Minibinder designs against a protoporphyrinogen oxidase

The site on protoporphyrinogen oxidase from Candidatus Methanoplasma termitum posed a mixed chemical problem. A short strand lay between helices and loops, and its hydrophobic side chains were surrounded by aspartates and glutamates. Covering such a surface takes water away from polar groups, which then need new partners. All structures and binding outcomes described here were computed, not measured.

Target sequence: MGNKMPAKAVIYTSRLGKTRKIAKYIAKELHADEFDLKKQSVIDLSKYDHIVLGTGICAGKPYGALVSFLNENRNQLINKKESLFISCMYDDMKGVNQLERVSSELKIRDAFFFHGKGEKNDAGMEVSVDEFIKEMLKR

Starting binder, 78 residues: MDNKKLVVKESVGDFVYTWVIRRADSGLYFVKQIKRRKDAPEDEAEFTLYAGFKKKNADAIVESFKRRGLKIEEVPLQ

Structure prediction before any mutation:
């Protein structure tokens, strides 16, 4: 009962703006602080319980800024919940396989993907993003 | 599968994979994978939640399991 609301951060890297748009929506809905790794690579993580990470994919790989961030902050992340979302073009088993490879590479088991071909909500956001937000609120 | 989820189990190498497919209130289908080492306690299972499948793509995943001869269990939702 007397649980504190988990303090959340959404930390992302985006090349073409799709991941940024998704990350900003998620951060707003989660009441989370947002951090764009292109603008800020050093983040004080001490006040967050749950880190929601986002990246686009290039040649099957997450963007290097996210990989560098995770490597440089390993000690701060040990006792925190980590969740991952990726933005990719696949809407089938290829997307599932890609998410599994990226999840394994980044060592983040709580992982999701968004393909952008799904039905949109009234805010113009893929409905699956709302389902992700529902799951993140349970963390 | 409106009030049901589908559960499929498979063993690959040292791992047991459990796939859970359910319909969300939005009408999308979630596919969840639960991965566990065969020699590890069940409470050490890992999982990944996949989201965003329309019925057609979820059906294709189910058909893929059927073609591989995996048993698909229907489990009532609470």
């Amino acid at each position: 009962m007397g649980n504190k609301m988990p303090a959340k951060a959404v930390i992302y890297t985006s090349r073409l703006g799709k991941t940024r748009k998704i990350a900003k929506y998620i951060a707003k809905e989660l009441h989370a602080d947002e951090f764009d790794l292109k603008k800020q690579s050093v983040i004080d993580l001490s006040k967050y319980d749950h880190i929601v990470l986002g990246t686009g994919i290039c040649a099957g790989k997450p963007y290097g800024a996210l990989v560098s961030f995770l490597n440089e902050n390993r000690n701060q992340l040990i006792n925190k919940k980590e969740s991952l979302f990726i933005s990719c073009m696949y809407d089938d088993m290829k997307g599932v396989n890609q998410l599994e490879r990226v999840s394994s590479e980044l060592k983040i088991r709580d992982a999701f993907f968004f393909h952008g071909k799904g039905e949109k909500n009234d805010a113009g956001m893929e409905v699956s993003v709302d389902e992700f937000i529902k799951e993140m609120l349970k963390r | 599968m409106d009030n049901k989820k589908l559960v499929v189990k498979e063993s690959v190498g040292d791992f047991v994979y459990t796939w859970v497919i359910r319909r969300a209130d939005s009408g999308l289908y979630f596919v969840k994978q639960i991965k566990r080492r065969k020699d590890a306690p069940e409470d050490e299972a890992e999982f990944t939640l996949y989201a965003g499948f329309k019925k057609k793509n979820a059906d294709a995943i189910v058909e893929s399991f059927k073609r591989r001869g995996l048993k698909i269990e229907e489990v009532p939702l609470q």

In the starting model, the binder's fourth strand ran along the target's strand. Binder W19, F53 and I61 gathered around target M93 and V96, while binder R22, A24, S26, L28 and F30 faced the target helix bearing E131 and E135. A script chose the substitutions, all in the binder. Each design was made from the best so far, called the parent sequence, and replaced it only if predicted binding improved.

Predicted affinity for the L49→P variant went down. L49, in the fourth strand, had only grazed target L99 and A111, and the variant could not be placed reliably on the target. Proline lacks an amide hydrogen and restricts the backbone, so it may have distorted the strand.

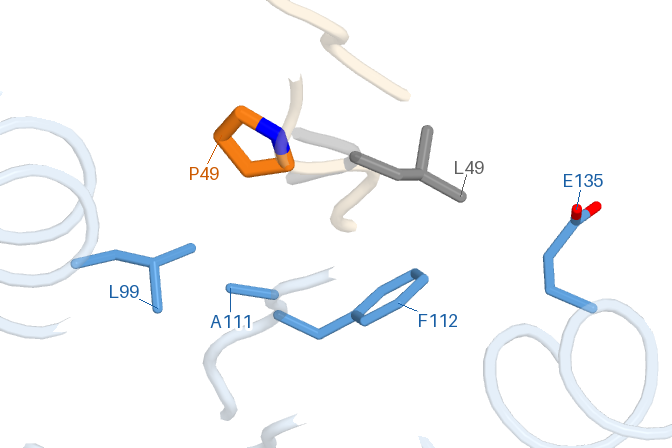
L49→P near target L99, A111, F112 and E135, with the variant laid onto the parent's pose; in close-ups the old side chain is gray, the new one orange and target residues blue. Throughout, dashed lines are the polar contacts of just the one model drawn; only those that persist from model to model count as bonds in the text.

Modelled binding strength for the A24→M, A45→T, L49→K variant seemed lower than for the parent sequence. A24, in the second strand, had rested on target E131, loop residue A45 had brushed target R109, and L49 had lain near target L99. No dependable pose emerged, and the loss could not be assigned to any one substitution.

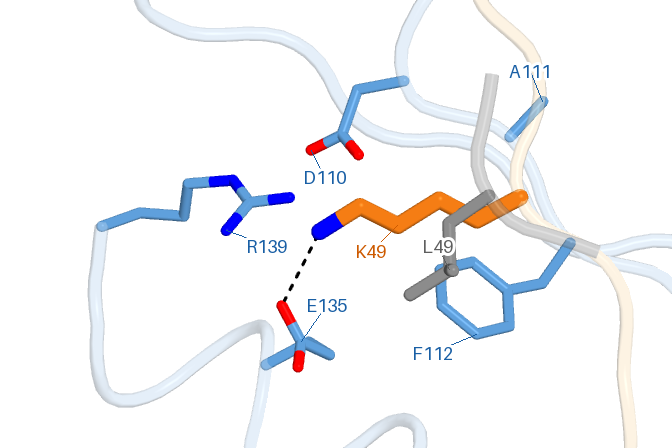
L49→K with target D110, A111, F112, E135 and R139.

The L28→E, F47→R, I61→L mutant was expected to bind the target more avidly than the parent sequence. In the third strand, L28 had lain against target V127 and S128, whereas E28 hydrogen-bonded to target H115, though close to the like charge of target E126. In the fourth strand, F47 had scarcely reached target R109, whereas R47 lay against it and formed a salt bridge with target E100. Helix residue 61 stayed on target M93. Binder R22 also switched its salt bridge from target E135 to E131, and binder S26 moved from target E131 to E119 and V127. The new polar pairings plausibly helped, although none was tested alone. All three substitutions were carried forward.

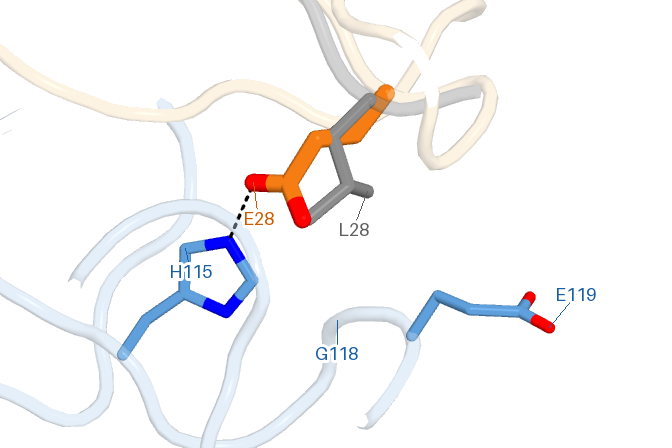
L28→E with target H115, G118 and E119, the old binder laid onto the new pose.

What K54→A did, basically, was leave predicted binding about where it was. This loop lysine had hydrogen-bonded to the backbone of target K117. Alanine lost that bond but kept the packing and main-chain hydrogen bond with target D91, suggesting that the backbone mattered more here than the side chain. The parent sequence kept K54.

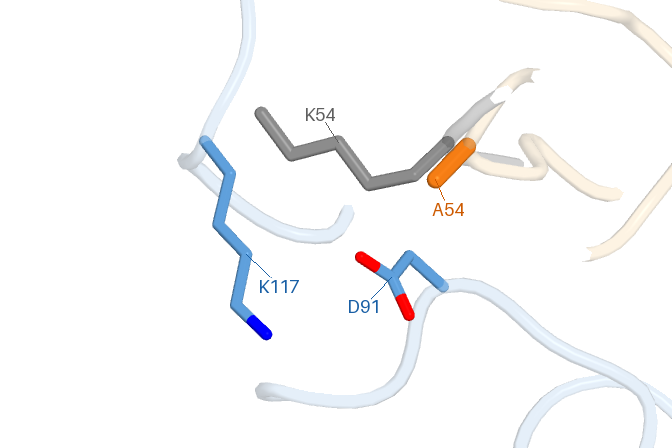
K54→A with target D91 and K117.

Predicted affinity for the E46→S, R47→D, G52→L variant fell. All three sat in the fourth strand, and position 46 remained marginal to the interface. D47 traded the salt bridge with target E100 for one with target R109. L52 pressed on target S128, where glycine had only skimmed target D91, F113 and H115, and binder F30 lost its contact with target E131. Either the reversed charge or the added bulk could have been responsible.

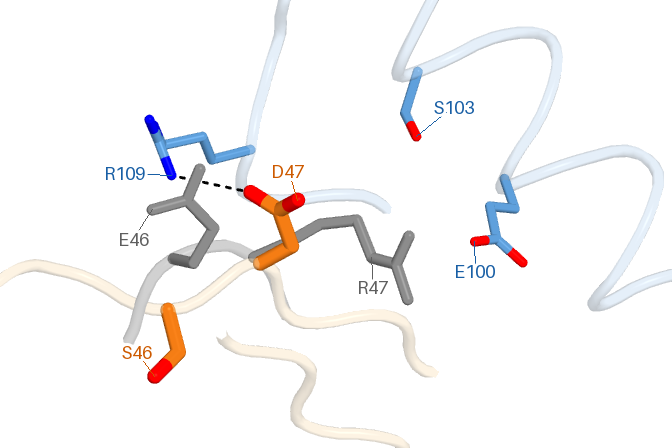
R47→D and E46→S with target E100, S103 and R109.

Computed binding strength for the F53→V variant seemed far lower than for the parent sequence. At the end of the fourth strand, F53 had spread its ring over target D92, M93 and V96. With valine, the binder found no reliable position. Hydrophobic character alone was apparently not enough, and the ring's reach and flat surface probably mattered.

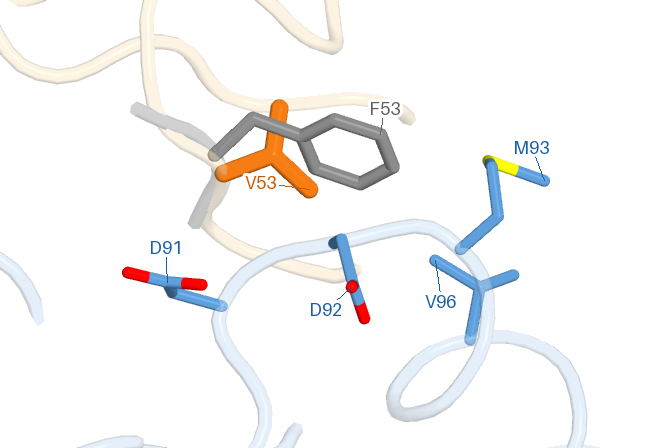
F53→V with target D91, D92, M93 and V96.

The N57→D mutant was predicted to bind much less avidly than the parent sequence. N57, in the first helix, had hydrogen-bonded to both the backbone and side chain of target D91 while lying against target D92. The variant gave no trustworthy complex. Aspartate has nearly the same shape as asparagine, but it cannot donate those bonds and would bring a negative charge up to the target's acidic pair, a likely reason for the loss.

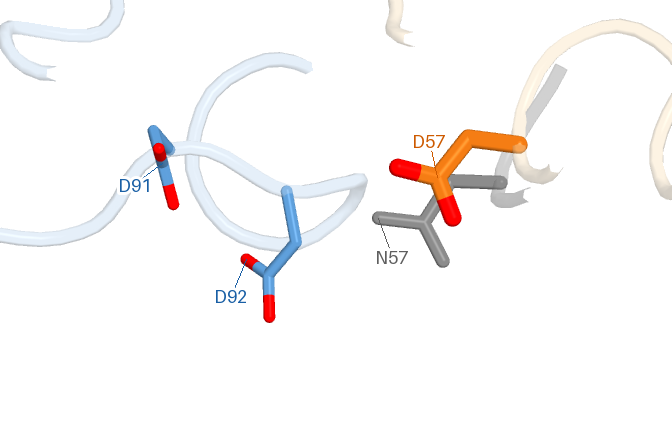
N57→D with target D91 and D92.

What F53→E did was sharply reduce predicted binding. The ring's contacts with target D92, M93 and V96 were gone, and no convincing pose remained. Glutamate presumably compounded the loss of aromatic surface by placing a carboxylate beside a patch that was partly greasy and partly acidic.

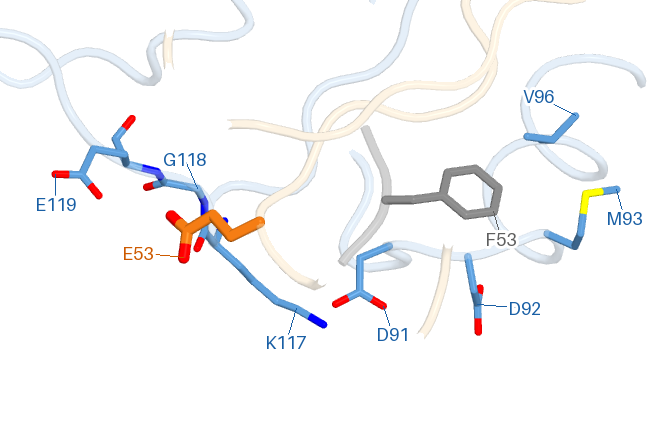
F53→E with target D91, D92, M93, V96 and K117 to E119, the variant laid onto the parent's pose.

Predicted affinity for the R47→H, A51→P, K54→L variant dropped steeply. R47 had paired with target E100, A51 had lightly touched target V96 and F113, and K54 had bonded to target D91 and K117. The binder's placement became uncertain. A proline within the fourth strand and a shorter, mostly neutral residue at 47 were both plausible causes, while the earlier alanine result made the loss of lysine 54 less suspect.

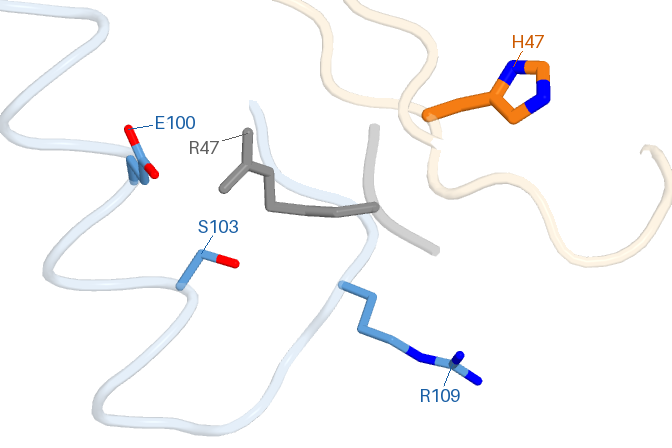
R47→H with target E100, S103 and R109, the variant laid onto the parent's pose.

Modelled binding strength for the L49→K variant seemed lower than for the parent sequence. L49 had by now been packing against target L99 and E100. K49 instead lay against target F112 and E135 and made a main-chain hydrogen bond with target A111, contacts that had belonged to binder Y50. R47 lost its salt bridge with target E100, although binder K35 gained one. The strand appeared to have slipped in register, perhaps to keep the lysine's charge away from target L99.

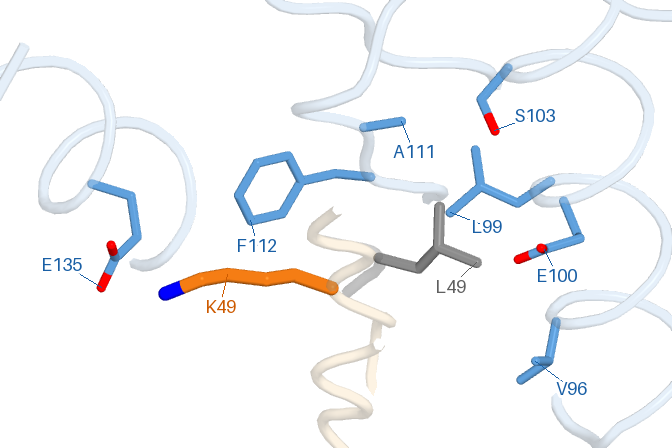
L49→K with target V96, L99, E100, S103, A111, F112 and E135.

The L49→N, Y50→R, G52→V mutant was expected to bind less avidly than the parent sequence. N49 still touched target L99 and added hydrogen bonds to target E100 and S103. R50 kept the tyrosine's main-chain bonds to target A111 and F113 and its packing on F112, and formed salt bridges with target D110 and E135, though near the positive target R139. V52 reached target H115 and S128. The extra polar contacts brought no net gain, possibly because they did not repay the cost of shedding water and giving up leucine and tyrosine surface. No single cause was isolated.

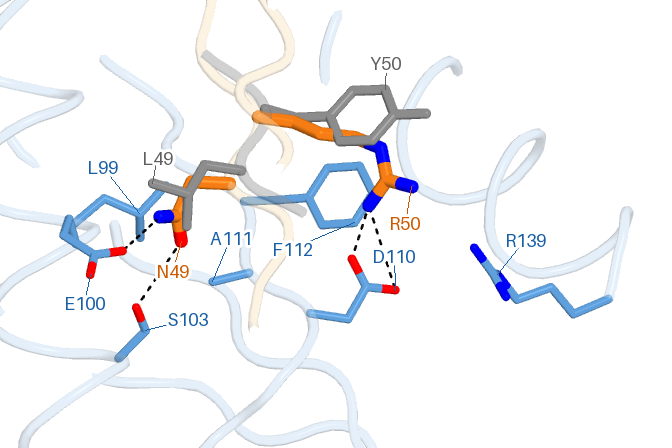
Y50→R and L49→N with target L99, E100, S103, D110, A111, F112 and R139.

What S26→D did, basically, was cut predicted binding severely. S26, in the loop between the second and third strands, had nestled against target E119 and V127. The aspartate variant could not be positioned with confidence. A carboxylate there would probably have been repelled by target E119 and poorly solvated beside the valine.

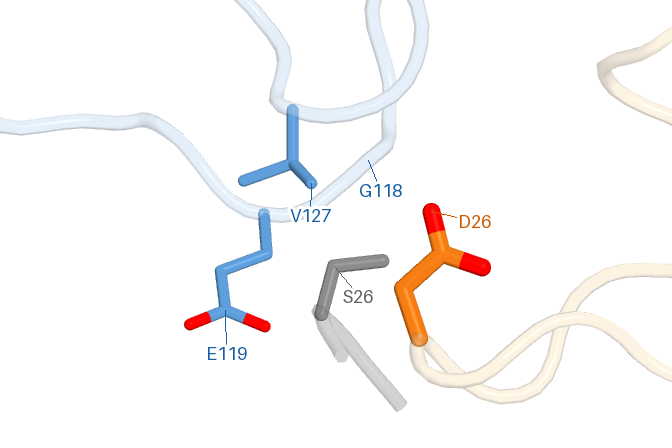
S26→D with target G118, E119 and V127.

Predicted affinity for the A24→L variant went up greatly. In the parent sequence, A24 had no lasting contact with the target, whereas leucine reached target E131. Binder E28 also settled against target G118 and E119 and bonded to the E119 backbone, leaving target H115 and the like-charged E126. Binder F53 lost its contact with target M93. Leucine probably filled a gap against the nonpolar stem of the glutamate, and the reseating of E28 may have added to the gain. L24 joined the parent sequence.

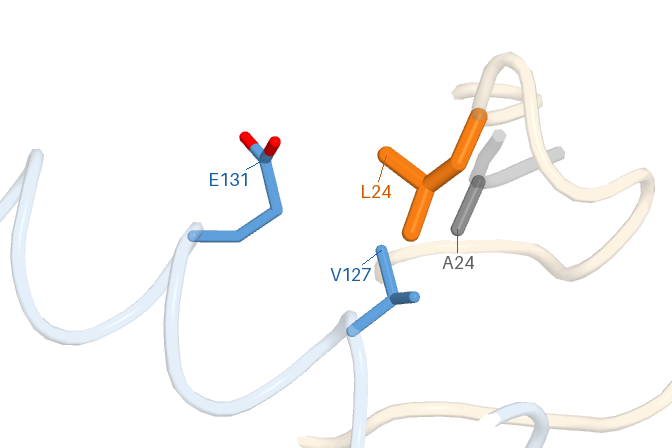
A24→L with target V127 and E131.

Computed binding strength for the R22→L, L24→I, K35→R variant seemed far lower than for the parent sequence. In the second strand, L22 made no lasting contact where arginine had formed a salt bridge with target E131. I24 still lay on that glutamate, and third-strand residue 35 remained at the fringe of target E100. Binder E28 lost its hold on target G118 and the E119 backbone and returned toward target E126. The missing salt bridge was the most obvious suspect, but isoleucine's different branching could also have contributed.

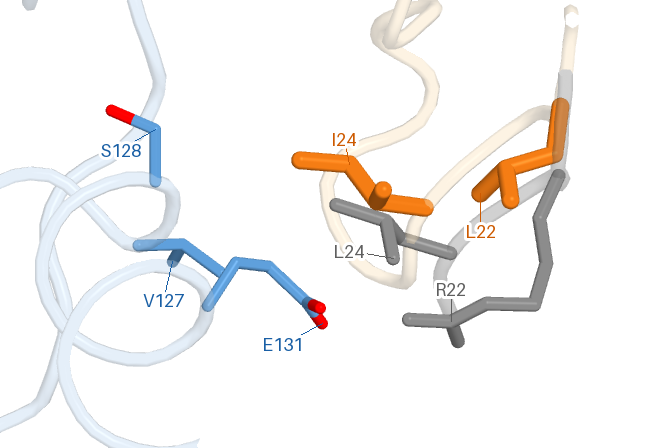
L24→I and R22→L with target V127, S128 and E131.

The R22→E, L49→V, F53→Q mutant was predicted to bind far less avidly than the parent sequence. It reversed the charge facing target E131, shortened the side chain on target L99 and E100, and removed the ring from target D92 and V96. No credible pose was found. The result agreed with the earlier losses at position 53, though it could not separate the three effects.

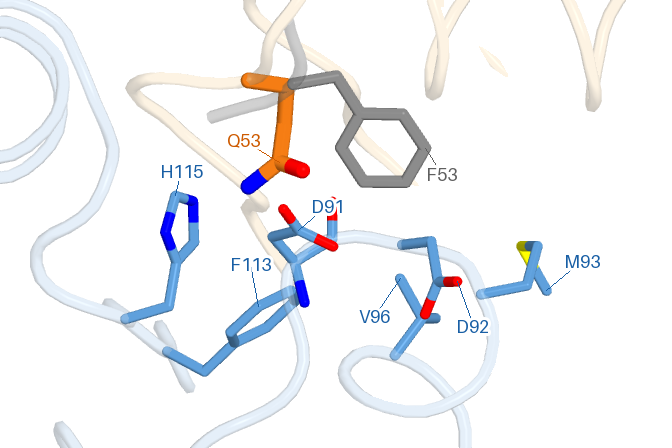
F53→Q with target D91, D92, M93, V96, F113 and H115, the variant laid onto the parent's pose.

What Y50→A did was reduce predicted binding. The tyrosine had covered target D110, F112, F132 and E135 and hydrogen-bonded to target R139. Alanine kept the main-chain bonds to target A111 and F113, but of the packing contacts only F112 survived. Binder F30 gained a contact with F112, while binder E28 let go of target E119. The strand pairing held, so the loss probably reflected the missing ring and hydroxyl.

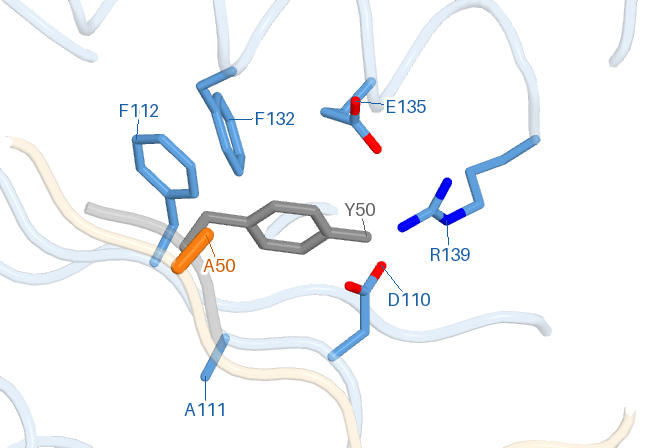
Y50→A with target D110, A111, F112, F132, E135 and R139.

Predicted affinity for the Q33→R variant rose. Q33, in the third strand, had made no persistent contact, but the longer, positive arginine formed a salt bridge with target E100. Binder K35 paired with the same glutamate, R47 gave up packing on it and gained a bond to the backbone of target S103, and binder F30 reached target F132. Added positive charge appeared to suit this acidic spot. R33 was carried forward.

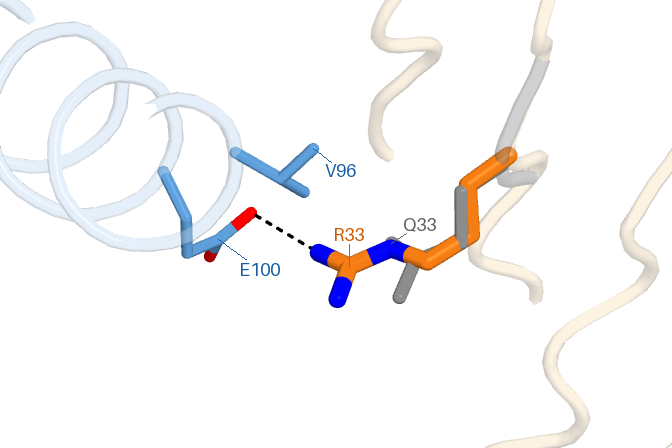
Q33→R with target V96 and E100.

Modelled binding strength for the Y50→A variant, now made with R33 present, seemed far lower than for the parent sequence. Tyrosine had lain on target F112, F132 and E135, bonded to target R139 and paired with the target's strand. This time alanine only touched target F113 and lost the main-chain bonds. Binder R47 made main-chain bonds to target R109 and A111 instead and lost its salt bridge with target E100, while binder F30 left target E131 and F132. The strand seemed to have shifted, suggesting that the ring helped hold it in register. The contacts did not reveal why this happened in only one background.

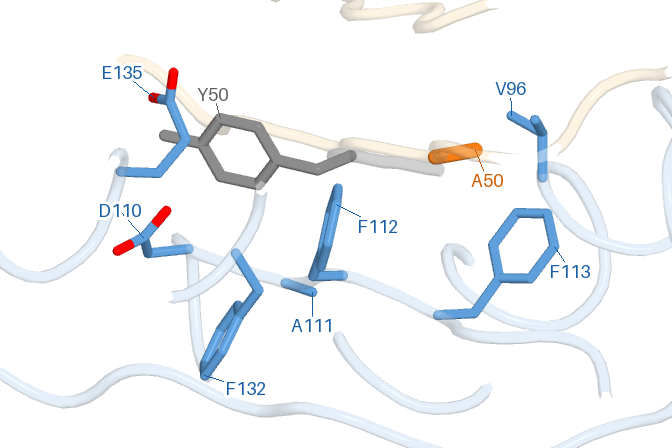
Y50→A with target V96, D110 to F113, F132 and E135.

The F53→R mutant was expected to bind much less avidly than the parent sequence. F53 had been covering target D92, M93 and V96, and arginine left the binder without a dependable pose. Even a long side chain with a charge complementary to the nearby aspartates did not replace the ring. Taken with valine and glutamate, this pointed to a need for broad hydrophobic surface.

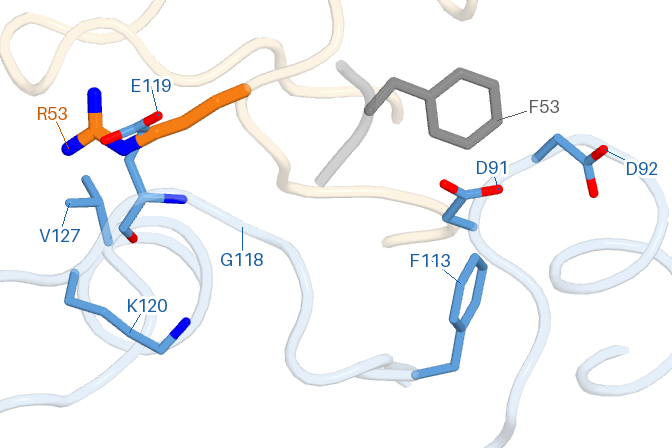
F53→R with target D91, D92, F113, G118 to K120 and V127, the variant laid onto the parent's pose.

The best design overall carried A24→L, L28→E, Q33→R, F47→R and I61→L. It was predicted to bind far better than the starting binder, with a confidently modelled interface.

Final binder: MDNKKLVVKESVGDFVYTWVIRRLDSGEYFVKRIKRRKDAPEDEAERTLYAGFKKKNADALVESFKRRGLKIEEVPLQ

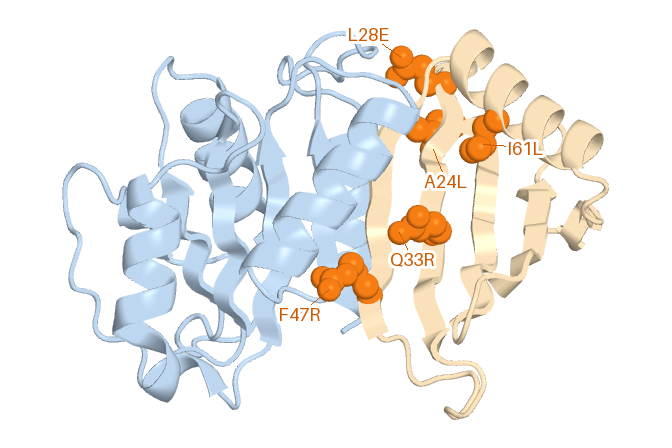
The whole final complex, with the target pale blue, the binder pale orange and side chains that differ from the start shown as orange spheres.

The predictions favored a binder whose fourth strand paired with the target backbone, through T48 and Y50 at target R109, A111 and F113. Large hydrophobic side chains flanked that pairing: leucine at 49 against target L99, tyrosine at 50 over target F112 and F132, and phenylalanine at 53 over target M93 and V96. Binder F30 shared the patch under Y50, and W19 and L61 also covered target M93, although their individual contributions were not tested.

Around this core, the predictions favored leucine at 24 against target E131, a neutral hydrogen-bond donor at 57 for target D91, and the small, uncharged serine at 26 beside target E119. Arginine at 33 suited target E100. The arginines at 47 and 22, facing target E100 and E131, and the glutamate at 28, bonded to the target E119 backbone, fitted the same polar rim but were changed only in combinations. Position 54 tolerated alanine.

The predictions disfavored acids at 26 and 57, smaller or charged replacements for F53, alanine at 50, lysine at 49 and proline in the pairing strand. Larger residues at glycine 52 appeared only in combinations predicted to bind more weakly, so they remained suspect. New salt bridges were favored where they added to the hydrophobic core and left the strand in register.